The target is a peptidase M4 C-terminal domain-containing protein from Actinomycetes, possibly one domain of a longer chain, and the binder is a nanobody; each chain is numbered sequentially from its first residue as shown.

Target: MHYSSGPLNHWFYLASEGSGAKTVNGVSSNSPTCNNKPVTGAGRDVAAKVWYATLTNELTSRSGYAEAREGAIRQAKAIYGKGSAQCTSVAAAFDGIAVPAGTQTCSN

Starting nanobody, the first parent sequence: EVQLVESGGGLVQAGGSLRLFCAASGFTSSNYIVAWLRQAPGKRREWVALIDLEGGTYYADSVKDRFTISRDNAKNTVSLQMNSLKPEDTAIYFCARESQFFRLLWGQGTQVTVSS

Here is the predicted structure of the unmutated complex.
Amino acid sequence: MHYSSGPLNHWFYLASEGSGAKTVNGVSSNSPTCNNKPVTGAGRDVAAKVWYATLTNELTSRSGYAEAREGAIRQAKAIYGKGSAQCTSVAAAFDGIAVPAGTQTCSN
Amino acid sequence: EVQLVESGGGLVQAGGSLRLFCAASGFTSSNYIVAWLRQAPGKRREWVALIDLEGGTYYADSVKDRFTISRDNAKNTVSLQMNSLKPEDTAIYFCARESQFFRLLWGQGTQVTVSS
């Protein structure tokens, strides 16, 4: 289940709180990923700041989620630095909702 | 398809107030992340306010303590209460949120003009 309830909502939760997938004898918790990989959250303030910087600086009315991912990684690097934990969480959250990677990574 | 419509704009004297609304037709009752942005003629777009899934609110420094973003789930609207308006708040105000169809939705915008 990847996009049935809004990909941005799911991304925001993953980037802020992380995945809730815990191995407790079949008990699934709060926030699964589509790729079955965990996401470490960076906090709601980080997720919000990256998102509004992306809206402001990167996106147009014609942008889709691939453009949002590219812009968000650029903005996370500009705000928190290349290789930062915050950028890693942003990128991993996009992986977790199955938005395809483009050219932007947290190291370039 | 979900459509966004902003309303509530108009002409107001400096120091006055306006309340903007962002309404979505076809909108489910689920909470969505919604942002308000603005753009004055000849200027870059700037972010104004954001409300997150859980009702957390975030504001640009230039509007903090003067503007309040809120959500009314019963009416499927998000509003922006703008108090103590200044001429530099003059802009077209847009709301933005996601679509379930891999698209970000932007409204047409509503004009706010603050005269001195």

Every structure, contact and ranking described here is a structure prediction model's opinion of the interface, and none of it was measured at the bench.

The first variant carried Y58N, at the end of the nanobody's CDR2. In the parent sequence, binder Tyr58 lay against target Ala48, on a helix. The replacement was predicted to be strongly harmful, and the parent sequence was kept. Asn58 still touched Ala48 and gained a hydrogen bond to target Asp45. That new polar contact evidently did not compensate, perhaps because asparagine lacks the broad aromatic surface of tyrosine.

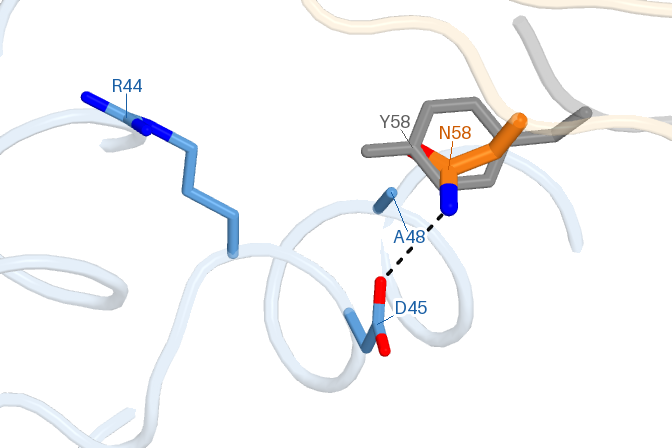
Close-up of Y58N, with the old side chain in gray, the new one in orange and target residues Arg44, Asp45 and Ala48 in blue. The close-ups each come from a single predicted structure, whose polar contacts are dashed; a bond that most other predictions lack is treated as absent in the text.

Next came Q100R, in CDR3. Binder Gln100 sat at the rim of the interface, with only a glancing contact to target Pro7. By the model, the variant was about as likely to bind as its parent, so nothing was carried forward. Arg100 reached slightly more of the same loop and helix start, brushing target Ser5, Gly6 and Pro7. These contacts stayed marginal, which may be why adding a positive charge here made so little difference.

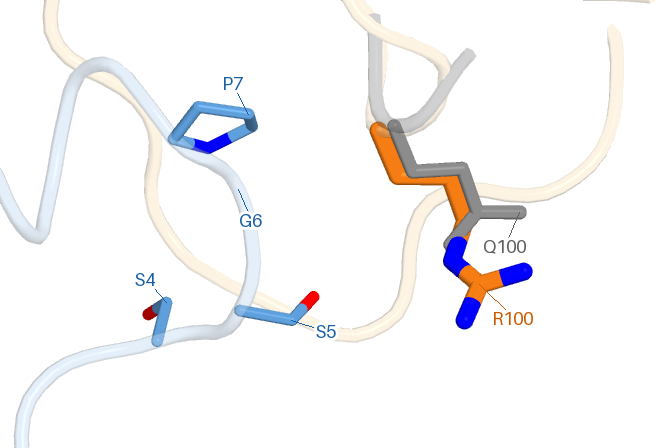
Close-up of Q100R beside target residues Ser4, Ser5, Gly6 and Pro7.

L104Y changed a CDR3 residue at the heart of a greasy patch. Binder Leu104 was in contact with target Trp51, Leu59 and Tyr65. Predicted affinity decreased sharply with the replacement, and the parent sequence stayed in place. The model could not settle on a reliable placement for the variant, so no new contacts can be read for Tyr104. One plausible reason is that tyrosine, larger than leucine and carrying a polar hydroxyl, suited this hydrophobic spot poorly.

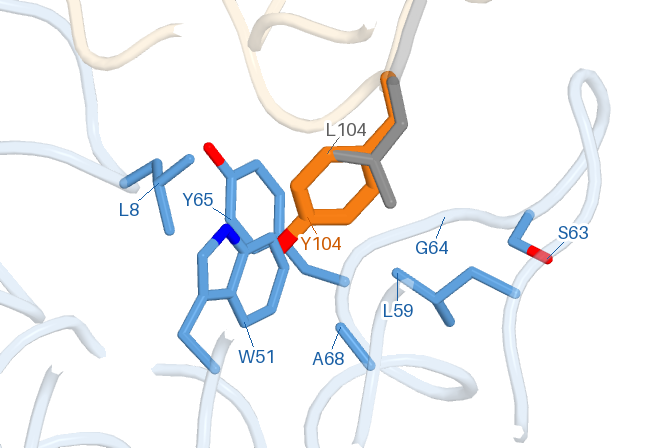
Close-up of L104Y, showing target residues Trp51, Leu59, Ser63, Gly64, Tyr65 and Ala68.

Its neighbor was replaced in the R103V variant. Binder Arg103, also in CDR3, made only slight contact with target Tyr65. The variant ranked far lower than the parent sequence and was not kept. Again the predicted arrangement was too uncertain to interpret. The faint contact of Arg103 does not explain so large a drop, and the cause remains open.

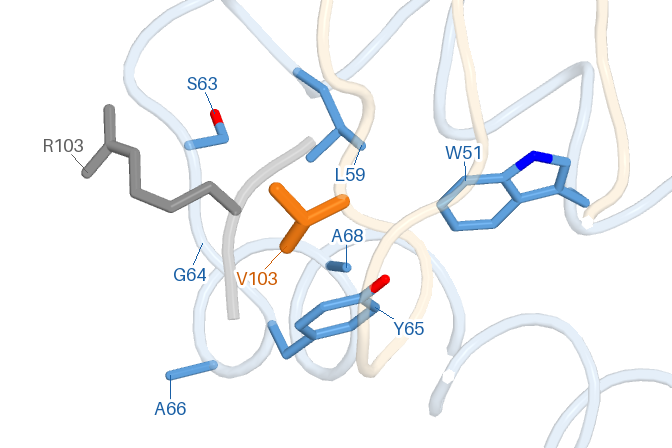
R103V laid onto the earlier design's pose, with target residues Trp51, Leu59, Ser63, Gly64, Tyr65, Ala66 and Ala68 drawn.

Two CDR2 replacements were then made together, L50F + L53M. Binder Leu50 lightly touched target Ala48, Trp51 and Tyr52, while binder Leu53 packed against target Asn9. In silico, the pair underperformed the parent sequence, which was retained. Phe50 made fuller contact with Ala48 and Trp51 and also met target Phe12; Met53 stayed against Asn9. Elsewhere, binder Leu104 lost Tyr65 and binder Trp106 lost target Leu55. The larger Phe50 may have cost the interface some of its fit nearby, but the two replacements were not separated, so neither can be blamed alone.

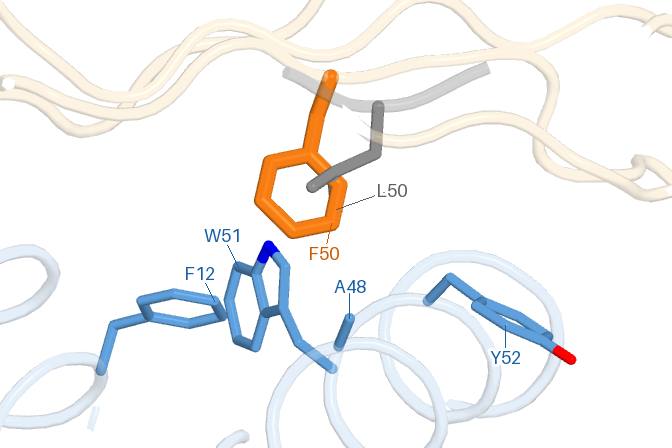
Close-up of L50F near target residues Phe12, Ala48, Trp51 and Tyr52.

I33H altered the nanobody's CDR1. The side chain of binder Ile33 rested on target Leu8 and Phe12, while its backbone formed a hydrogen bond to target Asn9. The replacement was predicted to be severely harmful, leaving the parent sequence unchanged. The model gave no dependable position for His33. Histidine is more polar than isoleucine, which probably suits a contact with leucine and phenylalanine less well.

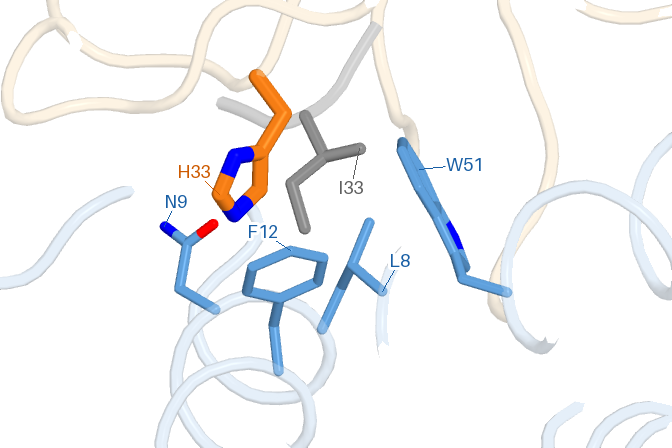
Close-up of I33H against target residues Leu8, Asn9, Phe12 and Trp51.

The next variant combined two CDR3 replacements, E98A + R103A. Binder Glu98 packed against target Gly6, Pro7 and Leu8, and its side chain formed hydrogen bonds to the backbone of Leu8 and Asn9 and to Tyr65. Binder Arg103 had its slight contact with Tyr65. Together, the changes made binding much less likely by the model, and neither was carried forward. Ala98 kept only Leu8, and Ala103 had no lasting contact with the target. Alanine has no polar group in its side chain, so the loss of the Glu98 hydrogen bonds is a likely contributor, though the pair leaves the shares of the two replacements unresolved.

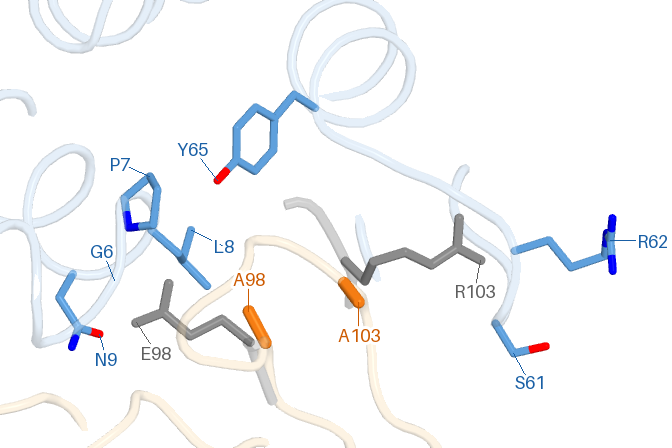
Close-up of E98A and R103A, with target residues Gly6, Pro7, Leu8, Asn9, Ser61, Arg62 and Tyr65.

D52Y + E98D joined a CDR2 replacement to one in CDR3. Binder Asp52 lay against target Phe12; Glu98 held the same network of contacts described above. Predicted affinity fell steeply, and the parent sequence remained in use. Neither new residue could be placed with confidence. Aspartate keeps the negative charge of glutamate but is shorter, so it may not have reached the same partners; the accompanying D52Y prevents a firm conclusion.

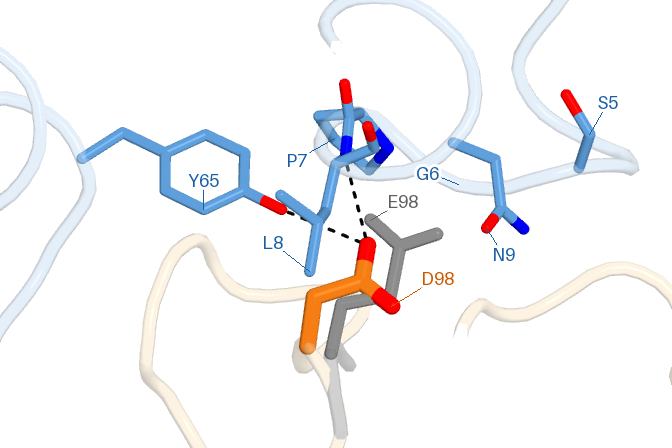
Close-up of E98D, with target residues Ser5, Gly6, Pro7, Leu8, Asn9 and Tyr65.

Y32S was a single replacement in CDR1. Binder Tyr32 grazed target Ser5, Gly6 and Asn9. This variant ranked higher than its parent, and Ser32 was carried forward into a new parent sequence. Ser32 itself made only a weak contact with Asn9. Binder Phe102 moved its packing from Tyr65 to Gly6, and Leu104 no longer touched Leu59. The listed contacts do not account for the gain; a smaller residue may simply have given the neighboring loops more room.

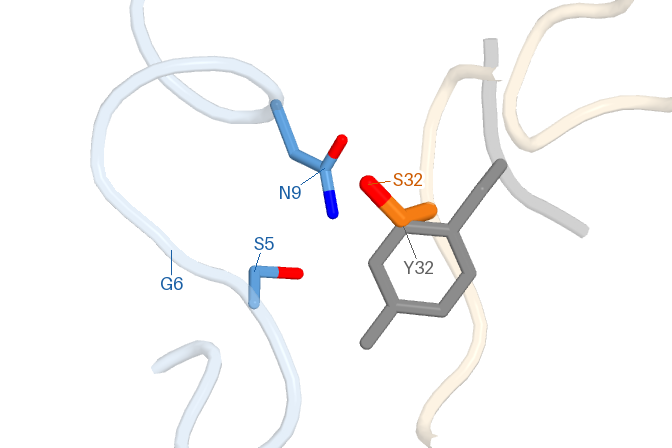
Close-up of Y32S beside target residues Ser5, Gly6 and Asn9.

In this new parent, Glu98 still packed against target Gly6 and Leu8 and kept its hydrogen bonds to the backbone of Leu8 and Asn9 and to Tyr65. E98R replaced it alone. The variant was predicted to be far less likely to bind, so Glu98 stayed. No trustworthy contacts were modelled for Arg98. Arginine is longer and reverses the charge, and it probably could not stand in for glutamate among these partners.

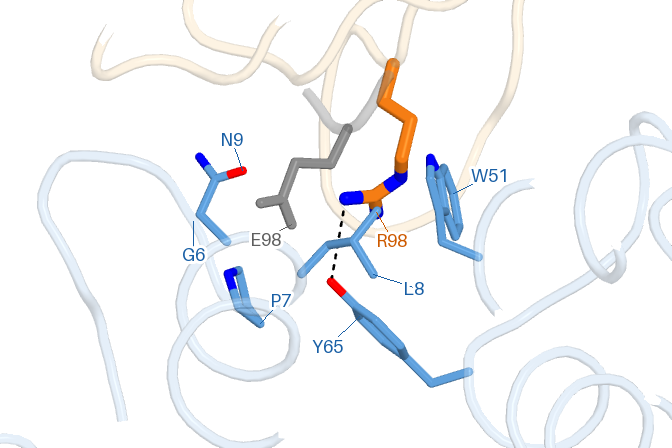
Close-up of E98R, with target residues Gly6, Pro7, Leu8, Asn9, Trp51 and Tyr65.

L53P returned to CDR2, where binder Leu53 packed against target Asn9. With this replacement the variant outperformed the parent sequence in silico, and Pro53 joined Ser32 in the next parent. Pro53 kept Asn9 and added target Phe12, while binder Leu50 now packed on Tyr52. The added nonpolar contact with Phe12 is a reasonable explanation, and proline's rigidity may also have helped.

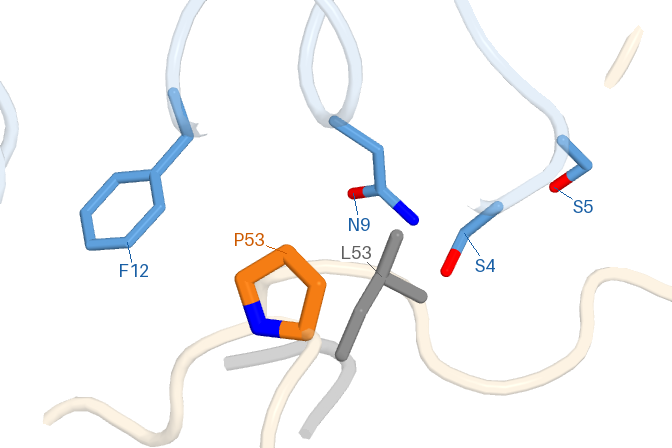
Close-up of L53P near target residues Ser4, Ser5, Asn9 and Phe12.

Position 33 was examined again with I33W. In the current parent, binder Ile33 touched target Leu8, Phe12 and Trp51, with its backbone still hydrogen-bonded to Asn9. The replacement was predicted to be harmful, and Ile33 was retained. Trp33 kept Leu8, Trp51 and the backbone hydrogen bond, and gained target Leu55, but it lost Phe12. Nearby, Leu50 exchanged Tyr52 for Phe12 and Ala48, and Leu104 lost Tyr65. Tryptophan is hydrophobic enough for this site, but its bulk may have forced these neighbors to shift.

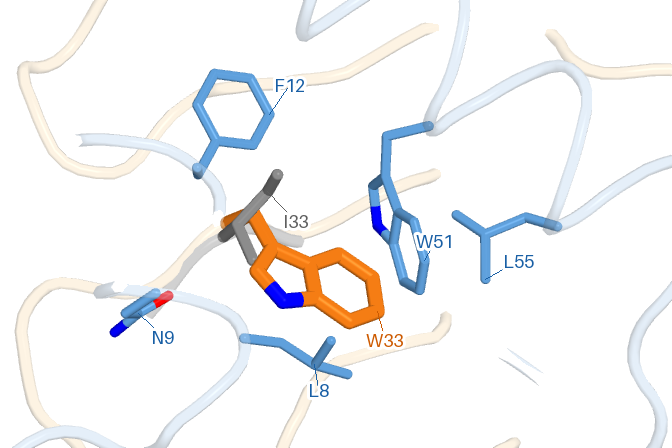
Close-up of I33W with target residues Leu8, Asn9, Phe12, Trp51 and Leu55.

I33T tested a smaller side chain against the same parent, in which Ile33 had the contacts just described. Predicted affinity dropped by a large margin, and the parent sequence did not change. The model offered no firm placement for Thr33. Threonine is smaller and more polar than isoleucine, so it likely offered too little nonpolar surface to Leu8, Phe12 and Trp51.

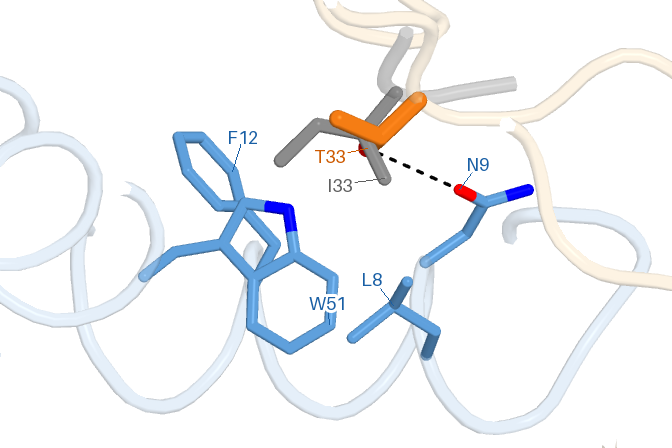
Close-up of I33T facing target residues Leu8, Asn9, Phe12 and Trp51.

Y58H + E98Q revisited two positions at once. Binder Tyr58 packed on target Ala48, and Glu98 again touched Gly6, Pro7 and Leu8 while hydrogen-bonding to the backbone of Leu8 and Asn9 and to Tyr65. The combination ranked far below the parent sequence, and both original residues were kept. His58 touched Arg44 as well as Ala48. Gln98 retained much of the old network, including hydrogen bonds to Leu8, Asn9 and Tyr65, but lost Pro7. Glutamine is close to glutamate in size but has no negative charge, which may matter here; the effect cannot be divided between the two replacements.

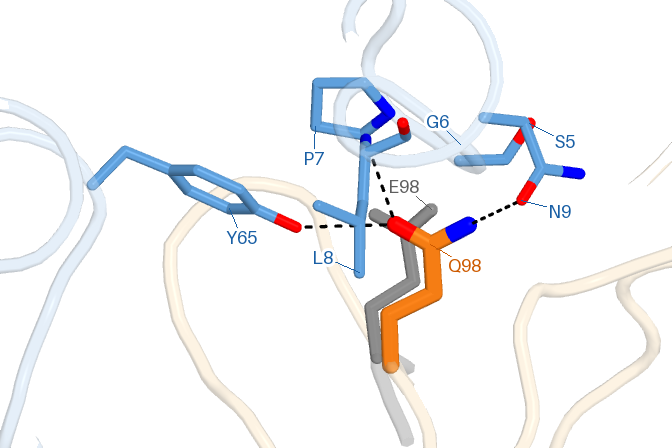
Close-up of E98Q, with target residues Ser5, Gly6, Pro7, Leu8, Asn9 and Tyr65.

E54D shortened an acidic residue in CDR2. Binder Glu54 had only a slight contact with target Arg44. The replacement was predicted to be essentially neutral, and Glu54 remained in the parent sequence. Asp54 packed against Arg44 and formed a salt bridge with it. The opposite charges explain that contact, but not why it brought no predicted advantage.

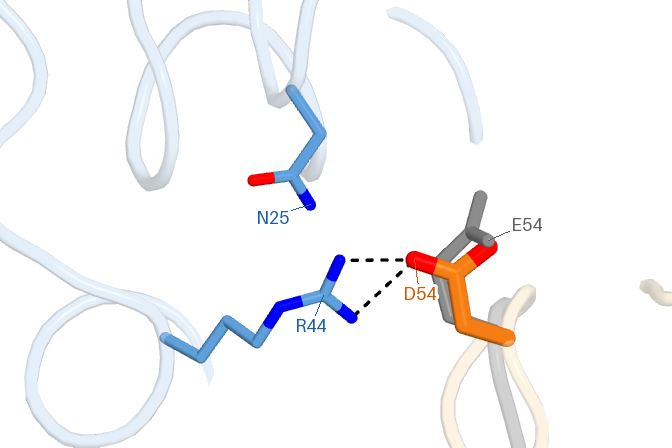
Close-up of E54D beside target residues Asn25 and Arg44.

S32Y + F102Y paired CDR1 with CDR3, restoring the starting residue at position 32. Binder Ser32 barely met target Asn9, while binder Phe102 packed on target Pro7 and Tyr65. Predicted affinity increased, and both replacements were carried forward. Tyr32 now packed on target Ser5. Tyr102 kept Pro7 and Tyr65, added target Val99, and made a side-chain hydrogen bond to the backbone of Ile97. The hydroxyl that tyrosine adds to phenylalanine's ring probably helped, though the contribution of each replacement was not isolated.

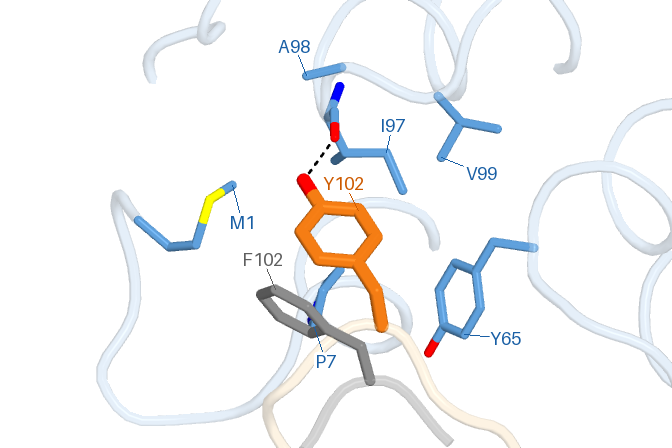
Close-up of F102Y, with target residues Met1, Pro7, Tyr65, Ile97, Ala98 and Val99.

That last variant was the best overall, and it ranked far higher than the starting nanobody. With Tyr32 restored, it differs from the start only by L53P and F102Y, and its predicted interface is confident.

Final nanobody: EVQLVESGGGLVQAGGSLRLFCAASGFTSSNYIVAWLRQAPGKRREWVALIDPEGGTYYADSVKDRFTISRDNAKNTVSLQMNSLKPEDTAIYFCARESQFYRLLWGQGTQVTVSS

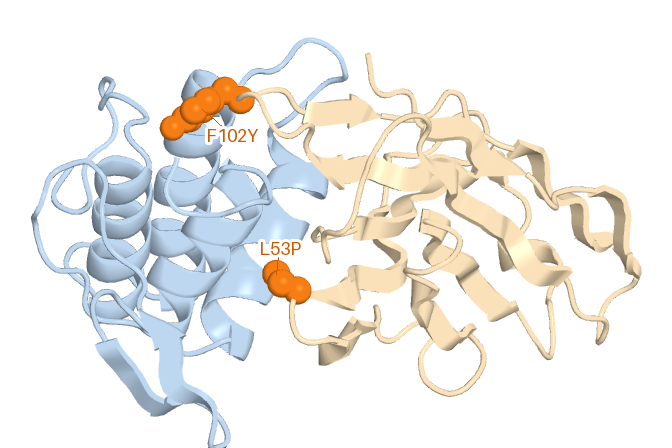
The whole final complex, with the target in pale blue, the binder in pale orange and the side chains that differ from the start as orange spheres.

Taken together, the predictions favor a binder that pairs a hydrophobic core with a few well-placed polar groups. At position 33, they favor a medium-sized nonpolar side chain such as isoleucine against target Leu8 and Phe12: histidine and threonine fared very badly, and bulky tryptophan less so. Leucine is favored at 104, facing Trp51 and Tyr65, where tyrosine failed. Position 58 favors tyrosine over asparagine against Ala48; histidine was tried only alongside E98Q.

Glutamate is the clear choice at 98, beside Gly6, Pro7, Leu8, Asn9 and Tyr65. Arginine alone was strongly disfavored, and alanine, aspartate and glutamine all appeared in poor variants, each with a second replacement. Proline suits position 53, next to Asn9 and Phe12. Tyrosine at 102 looks promising for reaching Pro7, Tyr65, Val99 and Ile97, but it was tested only with S32Y. Position 32 accepted both serine and tyrosine, in different surroundings.

Arg103 is best left alone, since valine was strongly disfavored there even though the contacts do not show why. Positions 100 and 54 tolerated the replacements tried, so extra charge or a new salt bridge at the rim should not be expected to improve predicted binding by itself. The main things to avoid are polar or poorly sized side chains in the hydrophobic core, and the loss of Glu98.